# Fitting a nanobody to a cyanobacterial ArsR-family regulator

How do you grip a surface where positive and negative charges sit side by side, with polar strands and an exposed leucine nearby? Every polar group that gets covered gives up water and needs a partner in return. That is the problem posed by this site on an ArsR-family transcriptional regulator from a cyanobacterium.

Target: MPSSNLSGMLTCFRALSDPIRLNVINLLQEKEMCVGDICLALKIAQPKLSFHLRVLRESGLLQTRQEGRWIYYRLNPLQFQALIESLAQSASD

Starting nanobody: QVQLQESGGGLVQAGGSLRLSCAASGSVSNILTMGWYRQAPGKQRELLASITTGGIASYADSVKDRFTISRDNAKNTVYLQINSLKPEDTAVYYCNSDDETGDGEAVDYWGQGTQVTVSS

Folding the sequences together gives this model.
């Protein structure tokens, strides 16, 4: 395995190792959402949520899309697929 | 406050290769991830590859065996090596960044795009 792939797995697992961030991931599986809607759904103050969203974005697990004055958060399917494939390779040995 | 400039596109025969570059300038310390997209005429823009500031790369299944994303932190430049090109790869290729403003709000920036044309 390339060294960047192992480092990427570690970063993703660290980002996912938090109950708030796991709830964000589950929520975004349904649709893209702006920060205000995520705050309402999870009953979390925006400064606290924004910290968790940054952690997920830095890991590559989340992306943003700007539409007018709104910023929508969504899962990065490429990063999730890469993580899944790395785990599957390890399990098939 | 980030400007993205793509380069390296052009006309190439099927089976050929190109190396696309995306130079970032401006407030580059705020960049979290960069990615490459493409858009063929009449089609929706497609995410091909992304890379984090830590160098973590991911790829769409359609290109993962032929394309490689990399970055040069010293030059604030992201590359996309595109090999074994097919006519179906003909598109405008766009560079994108996922950034933060000085206020800590999320923002994304796009380059103008570079044309890749693959002849049979």
């Amino acid at each position: 395995m390339p060294s960047s792939n192992l480092s990427g797995m570690l970063t993703c697992f660290r980002a996912l190792s938090d109950p708030i961030r796991l709830n964000v991931i589950n929520l975004l599986q349904e649709k893209e959402m702006c920060v205000g809607d995520i705050c309402l759904a999870l009953k979390i103050a925006q400064p606290k949520l924004s910290f968790h969203l940054r952690v997920l974005r830095e890991s590559g697990l989340l992306q943003t899309r700007q539409e007018g004055r709104w910023i929508y958060y969504r899962l990065n399917p490429l990063q999730f697929q890469a993580l899944i494939e790395s785990l599957a390779q390890s399990a098939s040995d | 406050q980030v400007q993205l400039q793509e380069s390296g596109g052009g006309l190439v025969q099927a089976g050929g290769s190109l190396r696309l570059s995306c130079a970032a300038s401006g407030s580059v310390s705020n960049i979290l991830t960069m990615g490459w997209y493409r858009q063929a005429p009449g089609k929706q823009r497609e995410l091909l590859a992304s890379i984090t500031t830590g160098g973590i790369a991911s790829y769409a299944d359609s290109v993962k065996d032929r394309f490689t994303i990399s970055r040069d932190n010293a030059k604030n430049t992201v590359y996309l090596q595109i090999n074994s090109l097919k006519p179906e790869d003909t598109a405008v290729y766009y560079c994108n960044s996922d950034d933060e403003t000085g206020d800590g709000e999320a923002v994304d920036y796009w380059g103008q795009g570079t044309q890749v044309t693959v002849s049979s």

All structures and binding outcomes here are computed predictions, not measurements. Numbering is sequential along each chain, with no antibody scheme.

At the start, the binder's Asp98 and Glu100 form salt bridges with the target's Arg57, and Glu100 also pairs with Arg54. Binder Leu47 and Ser58 rest against target Leu78. Each mutant is compared with the parent sequence, meaning the best design so far. All mutations are in the binder.

## 1. I56N

In this binder, I56N is predicted to boost binding. Ile56 in CDR2 packs against the target's helical Gly8 and Thr11. Asn keeps only the Gly8 contact, while binder Ala106 settles against target Arg57. A polar side chain may suit this spot better, although no new hydrogen bond appears. Asn56 is carried forward.

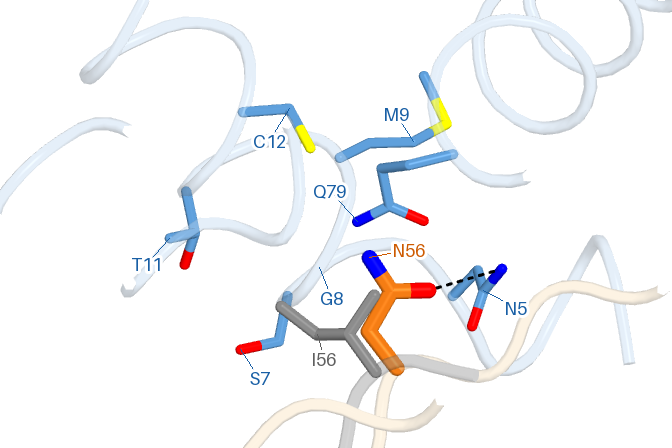
I56N (old side chain gray, new one orange) with target residues in blue, including Gly8, Thr11 and Gln79. The close-ups each come from a single predicted structure, whose polar contacts are dashed; a bond that most other predictions lack is treated as absent in the text.

## 2. A57L and D108S

The A57L/D108S mutant is predicted to bind far less avidly than the parent sequence. In the parent, Ala57 in CDR2 only grazes target Asn5, and Asp108 in CDR3 hydrogen-bonds to the target's Gln66 backbone. The mutant has no reliable modelled pose, so neither mutation can be singled out.

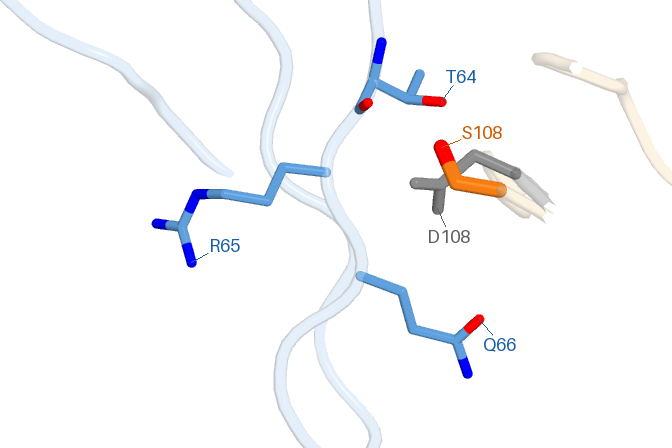
D108S, overlaid on the parent's pose, with target Thr64, Arg65 and Gln66.

## 3. T52S and N56V

With T52S and N56V, the modelled interaction loses strength. The parent's Thr52 lies loosely by target Glu58, Ser59, Gly60 and Gln79, and Asn56 rests on Gly8. These CDR2 changes remove a methyl group and an amide, but without a trustworthy pose their effects remain unexplained.

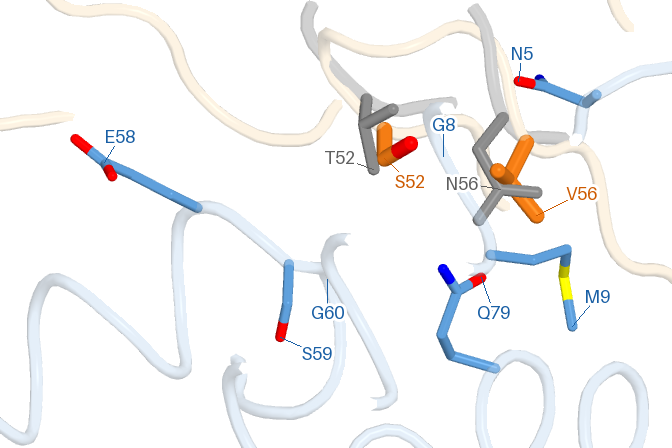
N56V and T52S with target residues including Gly8, Glu58, Ser59 and Gln79.

## 4. A106V

A106V: a much worse binder, by prediction. Ala106 in CDR3 nestles against target Arg57 and Tyr73, and the mutant cannot be placed with confidence. A branched side chain may be hard to fit with the loop as it sits in this parent.

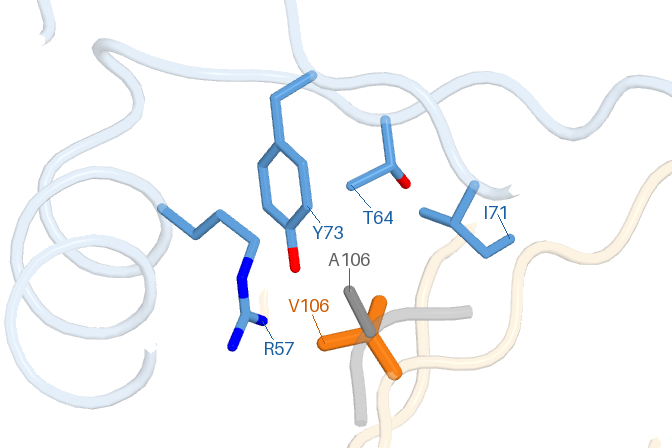
A106V with target Arg57, Thr64, Ile71 and Tyr73.

## 5. D108N

Predicted engagement of the target intensifies greatly with D108N. Position 108 trades its hydrogen bond to the target's Gln66 backbone for one to Thr64 on the same strand. Binder Asp98 gains packing and a backbone hydrogen bond at Thr64, while Ala106 draws away from Arg57 and Tyr73.

Asn is close to Asp in size, but it is neutral and can donate hydrogen bonds as well as accept them, which plausibly suits a strand edge. Asn108 is kept.

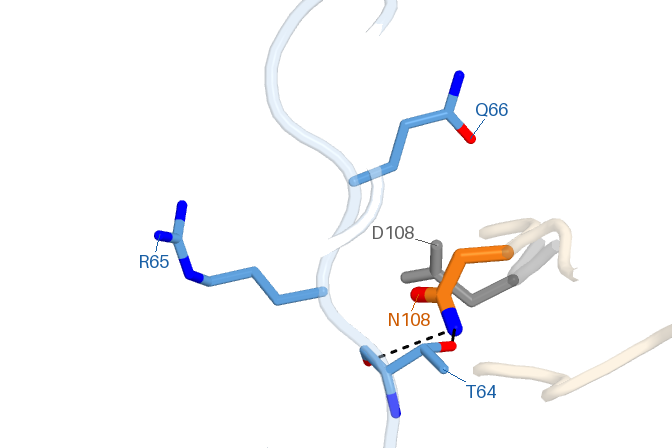
D108N with target Thr64, Arg65 and Gln66.

## 6. S58P and A106V

Together, S58P and A106V are expected to boost binding. In CDR2, Pro58 extends serine's packing on target Leu78 to Gln79, and Asn56 gains a hydrogen bond to Gln79. Val106 packs on Arg57, which alanine now only brushes. Binder Asn108 adds a backbone hydrogen bond with Gln66, while Asp98 loses its hydrogen bonds to Thr64.

Both mutations are kept. Valine fares badly in mutant 4, so its effect seems to depend on context, perhaps on Asn108 or Pro58.

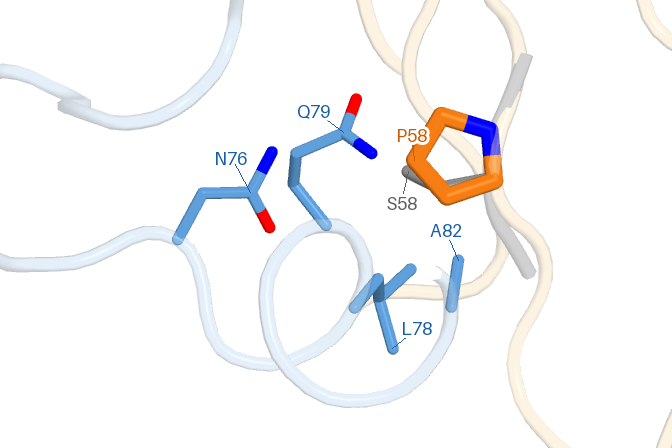
S58P with target Asn76, Leu78, Gln79 and Ala82.

## 7. D98E and N108L

The D98E/N108L mutant is expected to bind much less avidly than its parent. The longer Glu98 hydrogen-bonds to target Thr64 but gives up the Arg57 salt bridge. Leu108 packs on Thr64 and Ile71, replacing Asn's hydrogen bonds to Thr64 and Gln66. Binder Leu32 also loses Arg57, and Tyr37 its hydrogen bond to Arg74. The new contacts apparently cannot repay these losses, though either mutation could be responsible.

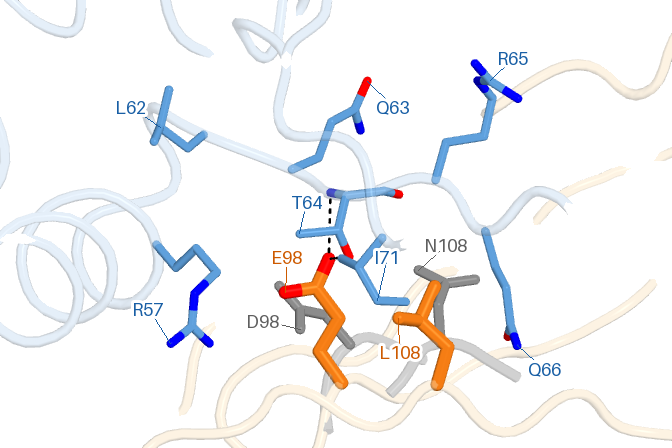
N108L and D98E with target residues including Arg57, Thr64, Gln66 and Ile71.

## 8. L32S and T33H

With L32S and T33H, the modelled interaction keeps roughly the parent's strength. In CDR1, Ser32 largely gives up leucine's packing on target Arg57 and Glu58. His33 reaches Gln63, whereas threonine only skims Arg57, and binder Asn108 picks up Arg65. Gains and losses may cancel, and the parent stays.

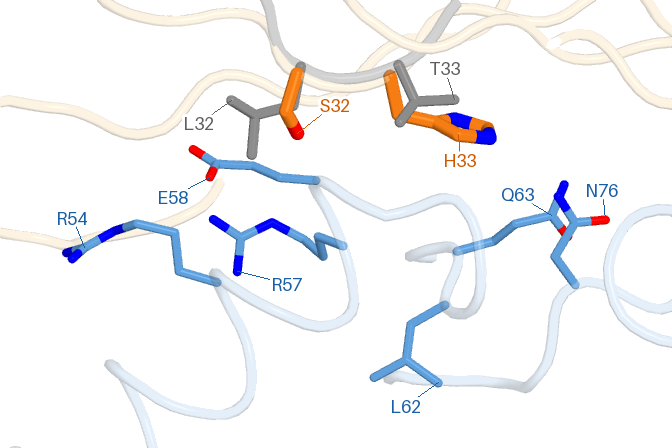
L32S and T33H with target residues including Arg57, Glu58 and Gln63.

## 9. L32V and V107Q

L32V with V107Q: a better predicted binder. Val32 preserves the packing on target Arg57 and Glu58. In CDR3, Val107 hardly reaches Gln66 and Ile71, whereas Gln107 hydrogen-bonds to Gln66. Binder Asn56 also gains a hydrogen bond to the Ser59 backbone. The added polar contacts are a plausible cause, but neither mutation is tested alone. Both are carried forward.

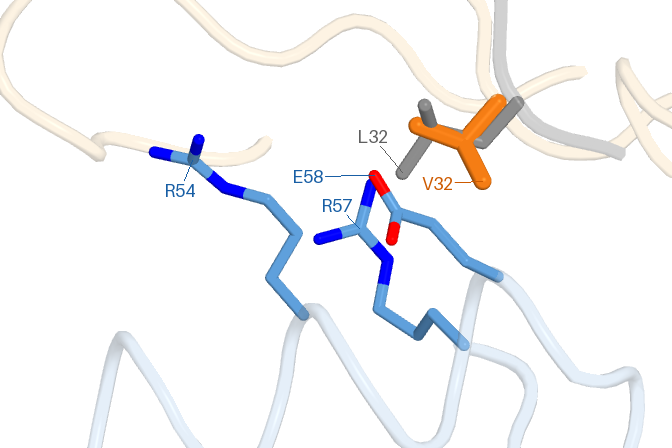
L32V with target Arg54, Arg57 and Glu58.

## 10. G54M and P58S

Computed engagement wanes with G54M and P58S. Met54 in CDR2 packs on target Thr11 and Glu58, where glycine has no lasting contact, and Ser58 still touches Leu78 and Gln79. Binder Thr52 and Asn56 gain hydrogen bonds to the Glu58 and Gly8 backbones, but Asn56 loses its bond to Gln79. Extra contacts do not guarantee a better prediction.

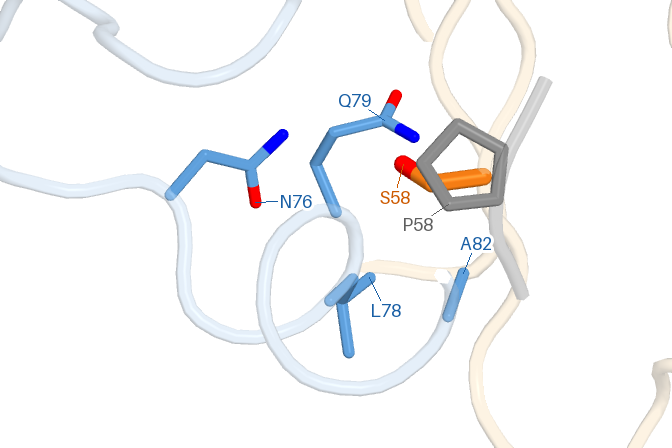
P58S with target Asn76, Leu78, Gln79 and Ala82.

## 11. Y59I

In this binder, Y59I is predicted to leave binding about the same. Both side chains at this CDR2 position only graze target Leu78. Binder Asn56 loses its hydrogen bond to Gln79 at no clear cost, so that bond seems dispensable. Tyr59 stays.

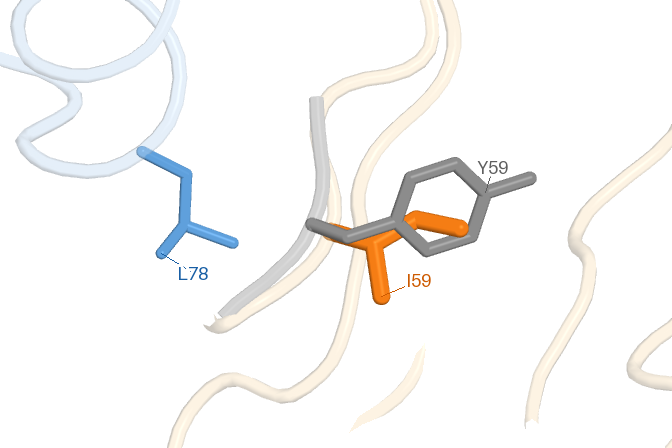
Y59I with target Leu78.

## 12. P58S

The P58S mutant is predicted to bind less avidly than the parent sequence. Serine touches the same target residues, Leu78 and Gln79. In CDR3, Asn108 loses its hydrogen bond to the Thr64 backbone, while Asp98, Asp99 and Val106 gain contacts. This isolates a benefit of proline, whose rigid ring may hold CDR2 in a useful shape.

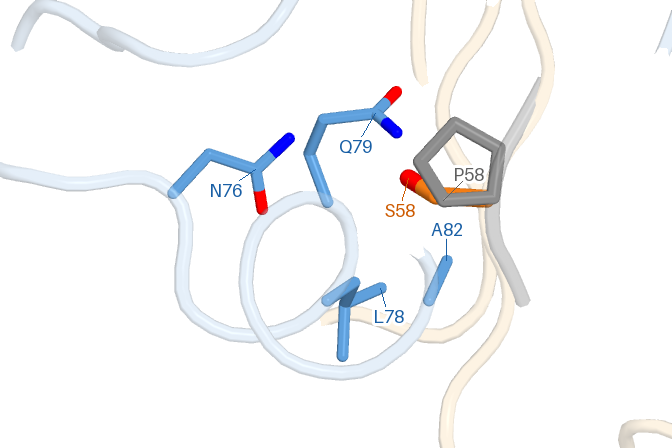
P58S beside target Leu78 and Gln79, with Asn76 and Ala82.

## 13. V106S

With V106S, the modelled interaction loses a great deal of strength. Ser106 hydrogen-bonds to target Arg57 and Tyr73 and touches Ile71, but valine's packing on Arg57 goes, as does binder Gln107's hydrogen bond to Gln66. In this parent, nonpolar contact with the arginine seems worth more than a hydroxyl's bonds.

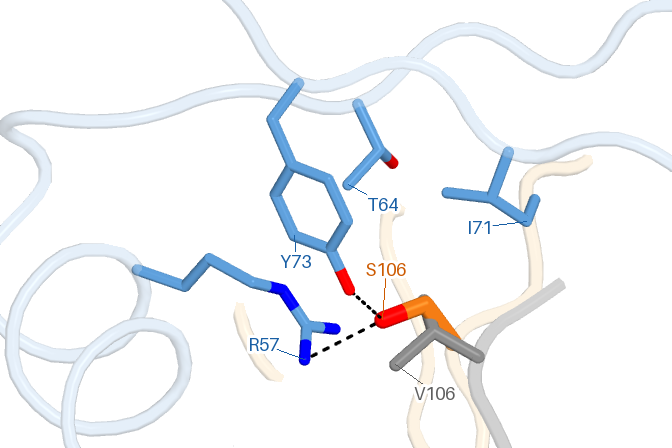
V106S with target Arg57, Thr64, Ile71 and Tyr73.

## 14. V32I

V32I: no clear change in predicted binding. Isoleucine keeps the packing on target Arg57 and Glu58 and also reaches Arg54. The extra carbon seems to add little against these flexible, charged side chains, so Val32 stays.

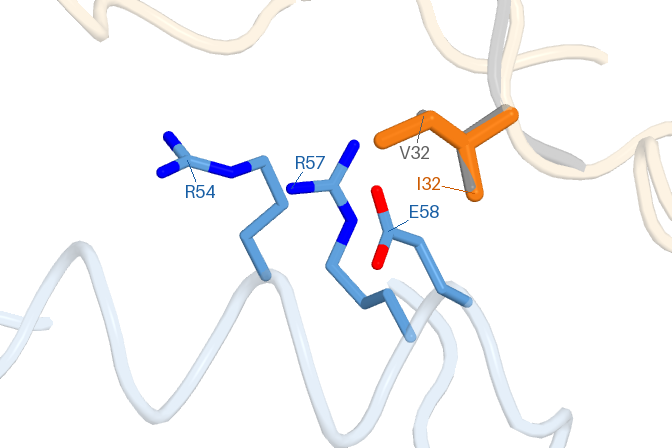
V32I with target Arg54, Arg57 and Glu58.

## 15. Y59N

Predicted engagement wanes with Y59N. Like tyrosine, Asn59 scarcely meets target Leu78, and binder Asn56 gains packing on Gln79, so the contacts do not explain the drop. Since isoleucine is tolerated, nonpolar bulk here may support the binder's own structure.

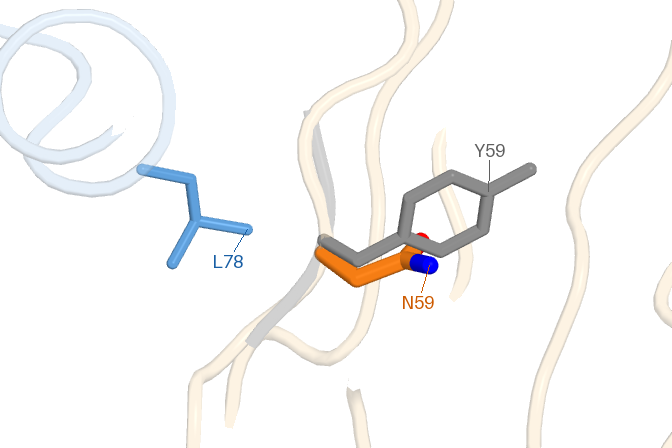
Y59N with target Leu78.

## 16. V28T and P58S

In this binder, V28T with P58S is expected to reduce binding. Position 28 in CDR1 makes no persistent target contact either way. Ser58 keeps Leu78 and Gln79, but binder Asn108 again loses the Thr64 backbone as Asp98 bonds to that residue. The resemblance to mutant 12 suggests that losing proline is enough to explain this.

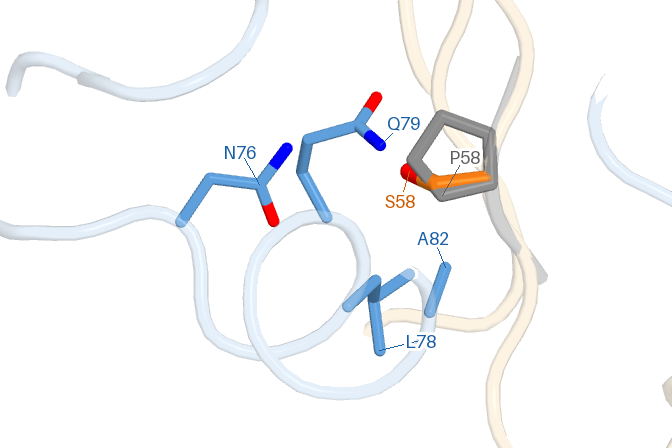
P58S with the target's Asn76, Leu78, Gln79 and Ala82.

## 17. P58L

The P58L mutant is expected to bind less avidly than its parent. Leucine also packs on target Leu78 and Gln79, but binder Asn56 slips off Gly8. With polar serine and nonpolar leucine both falling short, proline's advantage probably lies in its shape or rigidity.

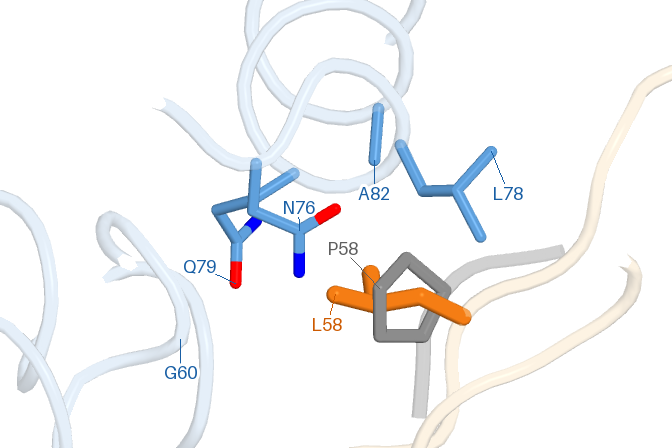
P58L with target Gly60, Asn76, Leu78, Gln79 and Ala82.

## 18. N56Y and D98Y

With N56Y and D98Y, the predicted interaction weakens sharply. The parent's Asn56 rests on target Gly8 and hydrogen-bonds to Gln79 and the Ser59 backbone, while Asp98 pairs with Arg57. The mutant has no dependable pose. Crowding at 56 or the lost charge at 98 could each be responsible.

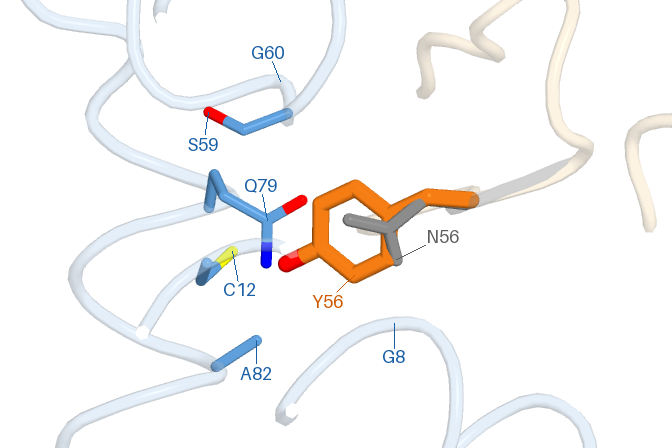
N56Y, overlaid on the parent's pose, with target residues including Gly8, Ser59 and Gln79.

## What this target wants from a binder

The best design is mutant 9, carrying L32V, I56N, S58P, A106V, V107Q and D108N. It is predicted to bind far better than the start, with a confidently modelled interface.

Final nanobody: QVQLQESGGGLVQAGGSLRLSCAASGSVSNIVTMGWYRQAPGKQRELLASITTGGNAPYADSVKDRFTISRDNAKNTVYLQINSLKPEDTAVYYCNSDDETGDGEVQNYWGQGTQVTVSS

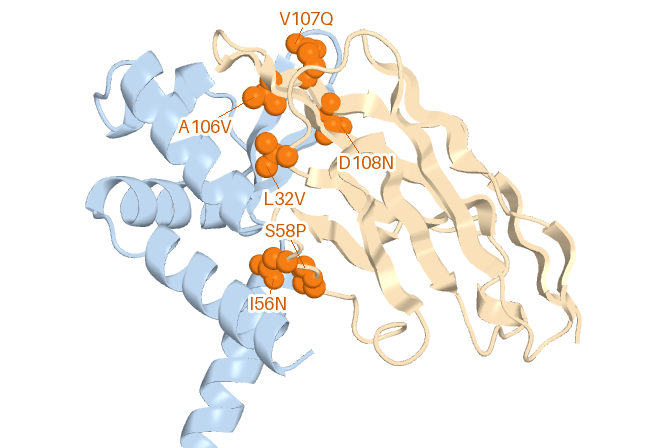
The final complex, with the target pale blue, the binder pale orange and the side chains that differ from the start as orange spheres.

Around the target's Arg54 and Arg57, the predictions favor a mix of charge and nonpolar packing. The binder's Asp98 and Glu100 supply salt bridges, Val106 packs on Arg57, and valine or isoleucine serves at 32. Along the Thr64–Gln66 strand they favor neutral amides: Asn108 most clearly, and Gln107 on the evidence of a double mutant.

In CDR2 they favor Asn56 beside target Gly8, Ser59 and Gln79, Pro58 against Leu78, and tyrosine or isoleucine at 59. Binder Tyr37, Leu47, Ser50 and Lys64 contact Arg74, Leu78, Asn76 and Glu85 respectively, but like Glu100 they are never varied.

The predictions argue against Asp at 108, Ser at 106, Ser or Leu at 58, and Asn at 59. Replacing Asp98, Asn56 or Asn108 also fares poorly, though only in double mutants. Recheck a mutation when its surroundings change, since A106V is predicted to be harmful in one parent yet belongs to the best design.